The target is a DUF86 domain-containing protein from Bacillota.

Target sequence: MVNKDVLRKKVQYIEANLEKLAYLKQLSSQEFIEDFRNIETAKHLLQVSIEAMLDISNHIIARNRWGTPDKSADSIRLLREKGYFSEAEEELFTKMIKFRNRVVDLYHDINEKEVYKILQENLQDFSRFLKSIAKNNFSNPQK

Starting nanobody, numbered sequentially rather than by an antibody scheme: EVQLVESGGGVVQPGGSLRLSCVASRITFRSPLGAWYRQTPGNQRDWLATIFSSGNKYYADSVKGRFTVSRDNAKNTVYLQMNSLRPEDTALYYCRDIINNYWGQGTLVTVSS

Structure prediction before any mutation:
């Protein structure tokens, strides 16, 4: 069974990380680049937030007994098949997972301009994920 | 999708005060509402102040000490209190949902004698 308290804590973790990422987003490009800590913090927060998305996804799949995904993208596909996400949303979340894998495997190949662009353009993808989780797991569609 | 509506703009004399409001609707997920920007004709939008849902506040140097940001989470409203207004504060003022890149329509502030 889905443990709503555990799920809620993981959602709150992502929300707290998004506030920190939004602080970095509001910096100008020059302000962001001037301090190496901005880039390192952004990379870290993006990675751990995407990992938390996968943790949420795997928790839901396991508690509903919907399978045992072999790859991280399998978890997103399974949730799409169960009505959590559209195909377009699945593509967005798969790109996030690919970025997380690059951070883990190719850390030094990810430069500050690419990270800054992700901050400007893609933080809303986390919001889309969390909205679906809330709709499907915290809503009361019937009394 | 969030809709943001600013209000409270108007004409004031130098040294005067105004309080701007930004009301968010259709929130199904809490976001860090409360970034304020301003824009003069022909220029980029300049960041002024941010308040996060946590209550943490940040200000640009140009307005620190004169402007105060605050929020009322129950009303999904963010405020910008502007004191000691100067003619150079004349601009169109916007609120922004930083995470989702939503902007309001803007409210005009004119500071003139």
């Amino acid at each position: 069974m889905v443990n709503k308290d555990v799920l809620r804590k993981k959602v709150q973790y992502i929300e707290a990380n998004l506030e920190k990422l939004a602080y970095l987003k509001q910096l100008s490009s020059q302000e962001f680049i001037e301090d190496f800590r901005n880039i390192e913090t952004a990379k870290h927060l993006l990675q751990v937030s995407i990992e938390a998305m996968l943790d949420i996804s795997n928790h839901i799949i396991a508690r509903n007994r919907w399978g045992t995904p072999d790859k991280s993208a399998d978890s997103i596909r399974l949730l799409r098949e169960k009505g959590y996400f559209s195909e377009a949303e699945e593509e967005l979340f798969t790109k996030m997972i690919k970025f997380r894998n690059r951070v883990v495997d190719l850390y030094h190949d990810i430069n500050e301009k690419e990270v800054y662009k992700i901050l400007q353009e893609n933080l809303q993808d986390f919001s889309r994920f969390l909205k679906s989780i809330a709709k499907n797991n915290f809503s009361n569609p019937q009394k | 999708e969030v809709q943001l509506v600013e209000s409270g703009g108007g004409v004031v004399q130098p040294g005067g005060s105004l309080r701007l409001s930004c009301v968010a609707s259709r929130i199904t997920f809490r976001s860090p509402l409360g970034a304020w920007y301003r824009q003069t004709p022909g220029n980029q939008r300049d960041w002024l102040a941010t308040i996060f849902s946590s209550g943490n506040k940040y200000y640009a140097d140009s307005v620190k000490g004169r402007f105060t940001v605050s929020r009322d989470n129950a009303k999904n409203t963010v405020y910008l209190q502007m004191n000691s207004l100067r003619p150079e504060d004349t601009a169109l003022y916007y609120c922004r949902d930083i995470i989702n890149n939503y902007w309001g329509q803007g409210t005009l502030v004119t500071v003139s004698s």

All structures and binding effects described here are computational predictions, not experimental measurements.

The first trial changes L to V at position 33, a CDR1 residue with no consistent target contact. The substitution is predicted to be tolerated. Valine also stays clear of the target, which probably explains the lack of effect. The starting nanobody remains the template, the best design so far on which each trial is built.

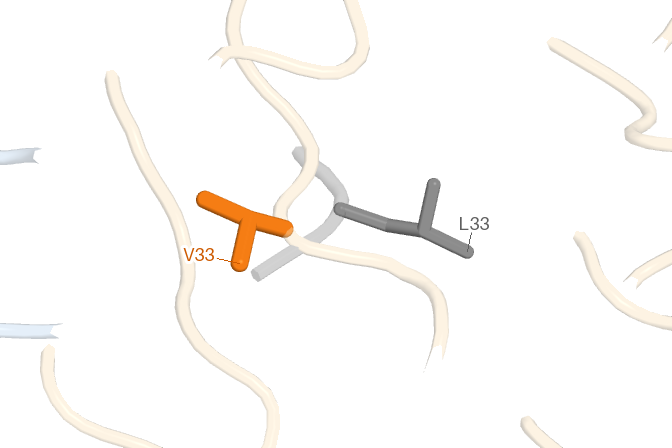
L to V at position 33, with the old side chain gray and the new one orange; target residues, blue in close-ups, are too distant to appear. The close-ups each come from a single predicted structure, whose polar contacts are dashed; the text follows the consensus of the predictions, so the two can differ.

Trial 2 combines F to Y at position 52, R to W at 96, I to L at 99 and N to E at 101. In the template, F52 lies against target E19, A22 and Y23, and I99 against target L18, A22 and L123. R96 sits near the target's like-charged K25, while N101 hydrogen bonds to that lysine and the backbone of target Q120. The variant scores far below the template. It has no reliable placement on the target, so no single substitution can be blamed.

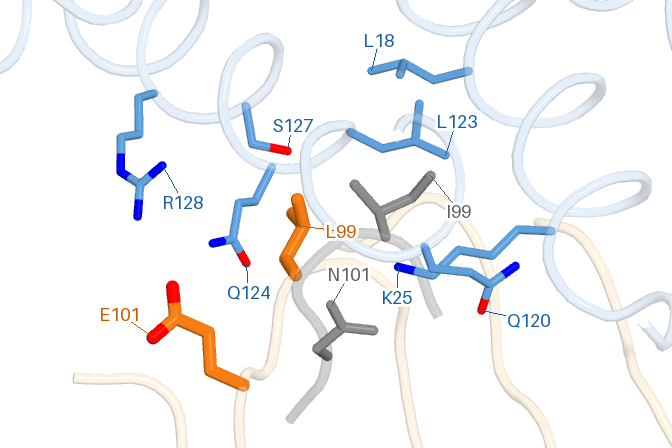
I to L at position 99 and N to E at 101, overlaid on the template's pose near target L18, K25, Q120 and L123.

Trial 3 makes S to T at position 54, I to P at 98, and N to D at both 100 and 101. The old residues hydrogen bond to the target: S54 to E19, the I98 backbone to K25, N100 to S127, and N101 to K25 and Q120. The set is expected to reduce affinity. The nanobody docks differently, with P98 against target A134 and F138, and D101 forming salt bridges to target K4 and R63. A stiffer, more acidic CDR3 may suit the original site less well.

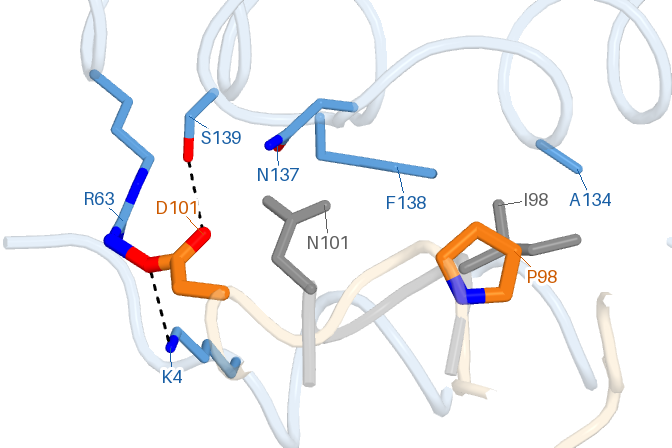
N to D at position 101 and I to P at 98 near target K4, R63, A134 and F138, with the old binder overlaid on the new pose.

Trial 4 brings F to L at positions 29 and 52, S to A at 53 and I to V at 99. F29 has no regular partner and S53 only grazes target E19, whereas F52 and I99 both rest on the patch around target A22. This combination is predicted to be severely damaging, and no convincing complex emerges. Shrinking two hydrophobic contact residues is a plausible cause, though neither change is isolated.

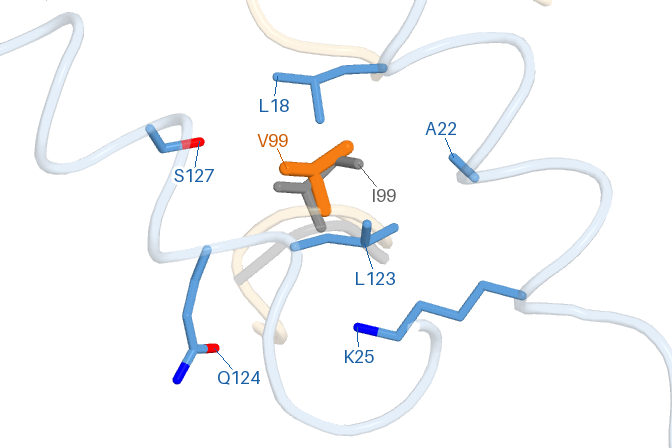
I to V at position 99, with target L18, A22, K25 and L123.

In trial 5, the substitutions are F to Y at position 29, F to N at 52, S to G at 54 and I to V at 98. Apart from F29, the old residues all engage the target helix between E19 and K25. By the score, the result is far inferior. Its binding arrangement is uncertain, but losing an aromatic ring, a hydroxyl and a methyl group together may leave too little to hold that helix.

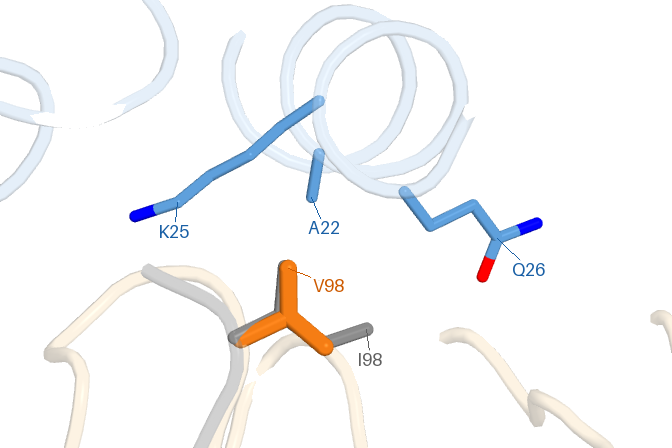
I to V at position 98, overlaid on the template's pose beside target A22, K25 and Q26.

Trial 6 takes F to Y at position 29 alone, where the phenylalanine makes no lasting target contact. It scores about level with the template and is not kept. The tyrosine does reach target L130 and K131, a reminder that added contact need not improve a design.

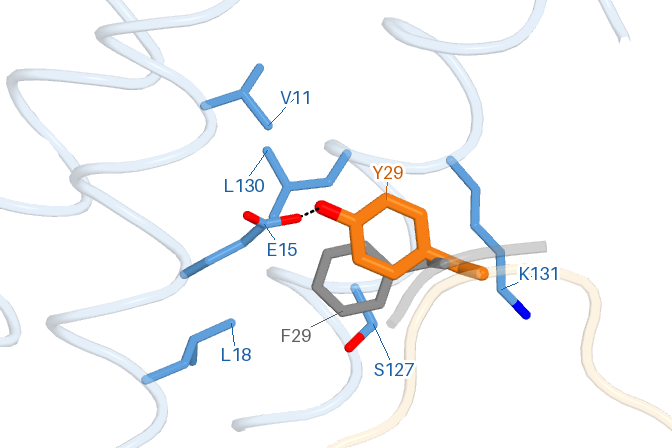
F to Y at position 29, with target E15, L130 and K131.

Trial 7 joins P to E at position 32, F to L at 52, Y to L at 58 and N to K at 100. P32 skims target E19, both aromatic rings lean on target Y23, and N100 hydrogen bonds to target S127. The changes are expected to reduce affinity sharply, and they yield no dependable placement. Lost aromatic packing or a new negative charge near target E19 could contribute.

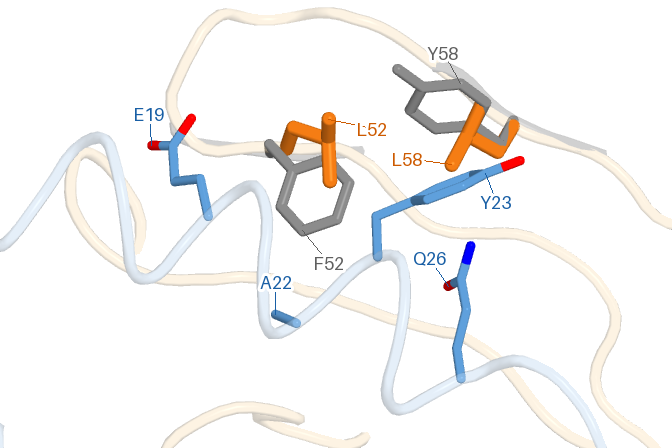
F to L at position 52 and Y to L at 58, overlaid on the template's pose by target E19, A22, Y23 and Q26.

Trial 8 changes S to K at position 53, in CDR2, where the serine just brushes target E19. This is predicted to be advantageous, and the variant becomes the template. The lysine makes only glancing contact with target E15 and E19. No salt bridge appears, so the benefit may come from a looser attraction between its positive charge and this acidic patch.

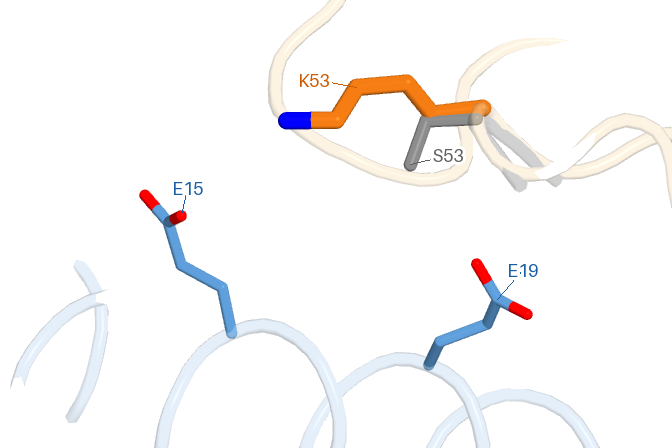
S to K at position 53, beside target E15 and E19.

With K53 in place, trial 9 makes N to V at position 100, the CDR3 residue that hydrogen bonds to target S127. The variant scores far below the new template and cannot be placed with confidence. Valine's branched, nonpolar side chain cannot make that bond, and it may also distort the loop.

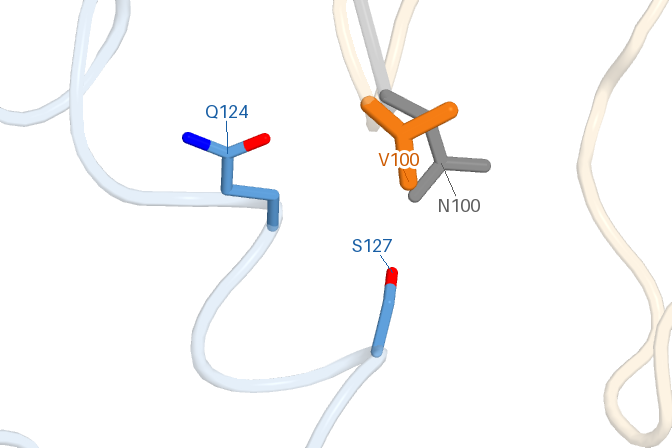
N to V at position 100, with target Q124 and S127.

Trial 10 moves next door, with I to Q at position 99. The isoleucine nestles among target L18, A22 and L123, and its backbone hydrogen bonds to that of target Q124. The substitution is predicted to be highly damaging. No trustworthy complex is available to inspect, but a polar amide is probably a poor match for this hydrophobic patch between helices.

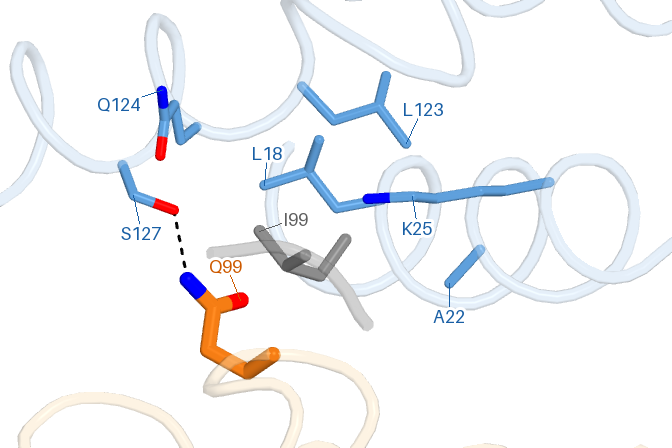
I to Q at position 99, among target L18, A22, L123 and Q124.

Trial 11 is N to Y at position 101, replacing the residue that hydrogen bonds to target K25 and the Q120 backbone. It is expected to reduce affinity greatly, and the binding mode is unresolved. Tyrosine can form hydrogen bonds too, but its bulky ring likely puts the hydroxyl in the wrong place for these partners.

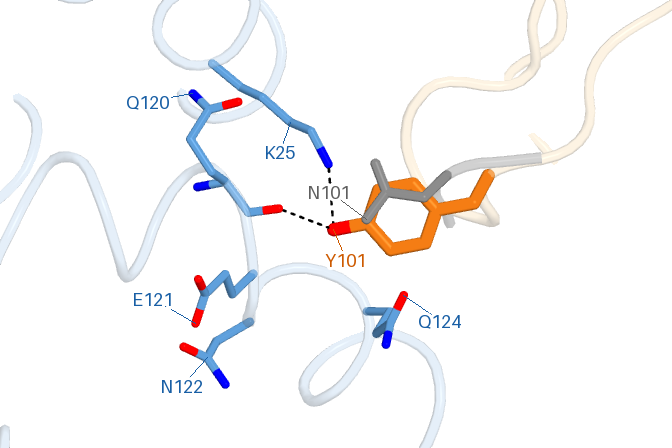
N to Y at position 101, near target K25, Q120 and Q124.

Trial 12 combines K to Y at position 53, N to K at 56, N to H at 100 and N to S at 101. K53 and N56 lightly touch the target's acidic patch, while N100 and N101 bond to target S127, K25 and Q120. The design is far inferior by the score, with no clear docking position. That fits the sensitivity already seen at 100 and 101, although the CDR2 changes may share the blame.

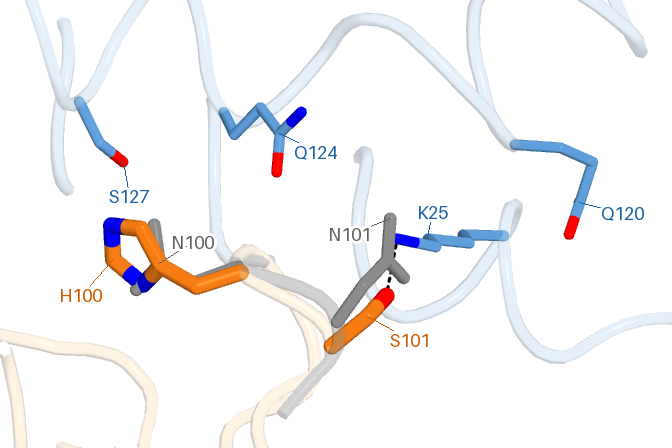
N to H at position 100 and N to S at 101, with target K25, Q120, Q124 and S127.

Trial 13 isolates S to G at position 54, where the serine hydrogen bonds to target E19. It scores below the template. Glycine retains only a faint contact with that glutamate, suggesting that the hydroxyl's bond is useful. Extra loop flexibility may add to the cost.

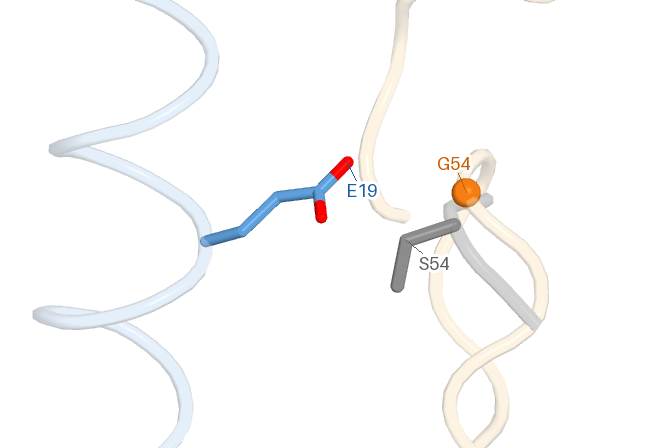
S to G at position 54, next to target E19.

Trial 14 tests I to V at position 98 by itself. The isoleucine sits against target A22 and K25 and bonds to the lysine through its backbone. This substitution is expected to reduce affinity. Valine keeps those interactions and also meets target Q26, so the contacts do not explain the loss.

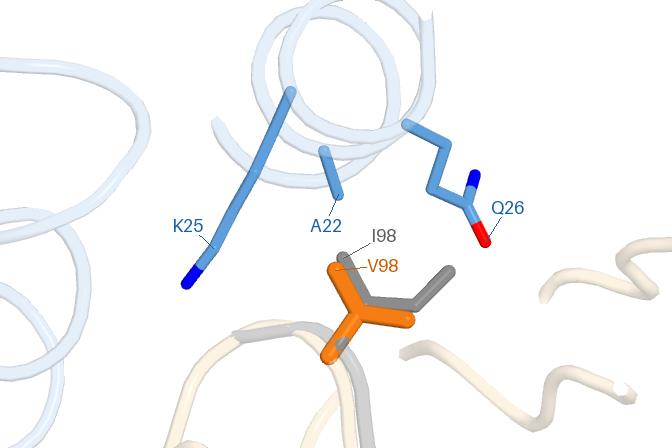
I to V at position 98, with target A22, K25 and Q26.

Trial 15 makes F to W at position 52, whose ring covers target E19, A22 and Y23. The change is predicted to be strongly damaging. Tryptophan touches the same residues, leaving no obvious cause in the contacts. Perhaps the larger ring fits this surface less comfortably.

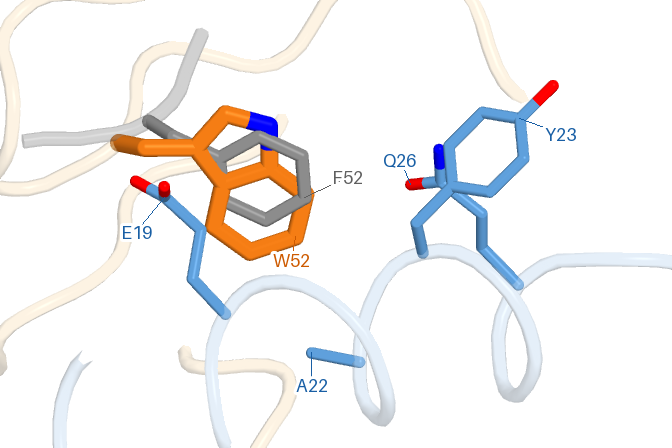
F to W at position 52, with target E19, A22, Y23 and Q26.

Trial 16 combines F to Y at position 29, P to L at 32, L to V at 33 and K to R at 53. None of the three CDR1 residues holds a stable target contact in the template, and K53 only skims target E15 and E19. The set is expected to enhance affinity, and all four substitutions pass into the template.

Y29 now hydrogen bonds to target E15 and lies against target L130, K131 and A134, while L32 meets target E15 and L18. V33 stays out of contact, and R53 grazes target E19. Elsewhere, T28 gains contact with target K131, I98 reaches target Q26, and the S54 backbone bonds to target E19. The likely benefit is that CDR1 now spans two target helices. The changes at 29 and 33 were neutral alone in the starting design, which hints at a role for L32 or a joint effect, but no one substitution can take the credit.

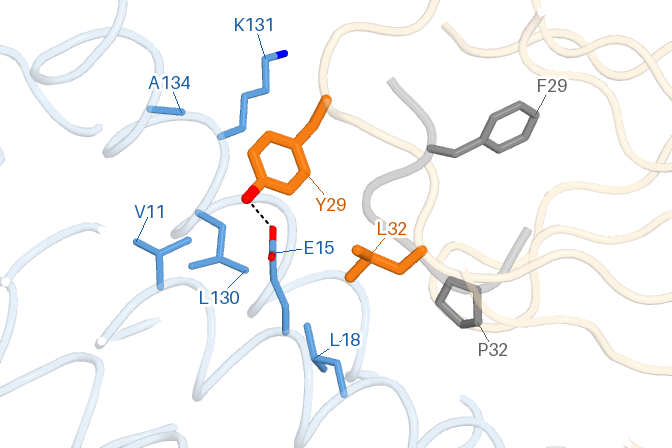
F to Y at position 29 and P to L at 32 near target E15, L18, L130, K131 and A134, with the old binder overlaid on the new pose.

Trial 17 makes Y to R at position 29, S to Y at 54, I to Y at 98 and I to F at 99. Y29 links target E15 to the patch around L130, S54 bonds to target E19, and both isoleucines engage target A22 and K25. The variant scores far below the template and has no credible placement. Aromatic rings may crowd sites that suit smaller side chains, though losing Y29 could matter too.

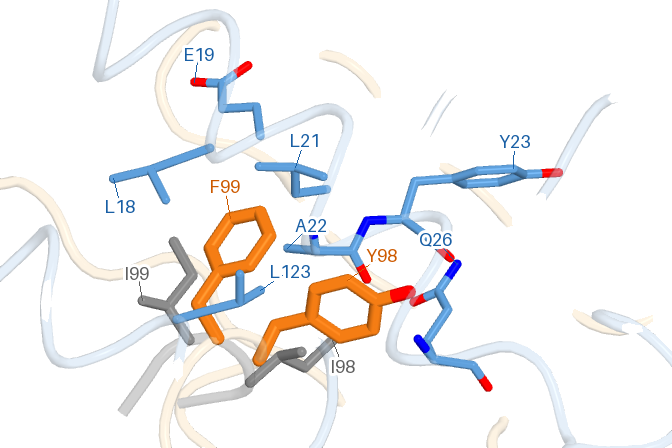
I to F at position 99 and I to Y at 98, overlaid on the template's pose near target L18, A22, Q26 and L123.

Trial 18 changes R to P at position 30, a CDR1 residue that forms a salt bridge with target E15. It is inferior by the score, so the template stands. Proline rests against target E15, L18 and S127, and R53 takes up a salt bridge to target E15. Y29 gains a backbone bond to target S127 but loses its hold on target E15 and L130, and T28 loses its packing with target K131. The new interactions apparently fail to repay the disturbance to CDR1.

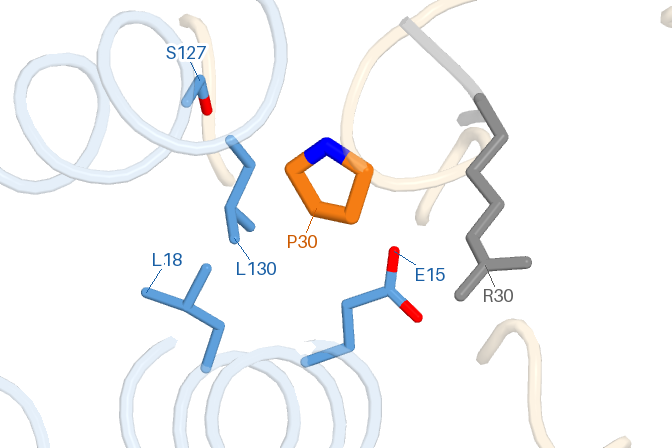
R to P at position 30 near target E15, L18, S127 and L130, with the old binder overlaid on the new pose.

The best design overall comes from trial 16 and differs from the start by Y29, L32, V33 and R53. It scores far above the starting nanobody, and its interface is predicted with moderate confidence.

Final sequence: EVQLVESGGGVVQPGGSLRLSCVASRITYRSLVGAWYRQTPGNQRDWLATIFRSGNKYYADSVKGRFTVSRDNAKNTVYLQMNSLRPEDTALYYCRDIINNYWGQGTLVTVSS

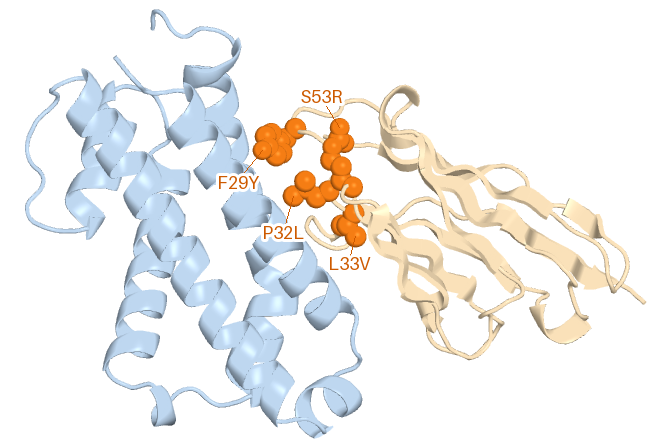
The whole final complex, with the target pale blue, the binder pale orange and side chains that differ from the start as orange spheres.

Against this target, the predictions favor a binder that covers the hydrophobic patch at target L18, A22 and L123 and surrounds it with well-placed hydrogen bonds. In CDR3, that means isoleucines at 98 and 99, followed by compact polar asparagines at 100 and 101 for target S127, K25 and Q120. In CDR2, it means phenylalanine at 52, a small hydrogen bond donor such as serine at 54, and a positive residue at 53 near target E15 and E19. Binder Y58 meets target Y23, and binder W47 and T50 bond to target Q26, though none of these three is tested alone.

The favored CDR1 widens the interface, with tyrosine at 29 reaching target E15 and the L130 region, arginine at 30 pairing with target E15, and leucine at 32 against target L18. The changes to avoid are a polar side chain at 99, proline at 30, and loss of the hydrogen bonds at 54, 100 or 101. Even modest resizing, to tryptophan at 52 or valine at 98, is expected to reduce affinity.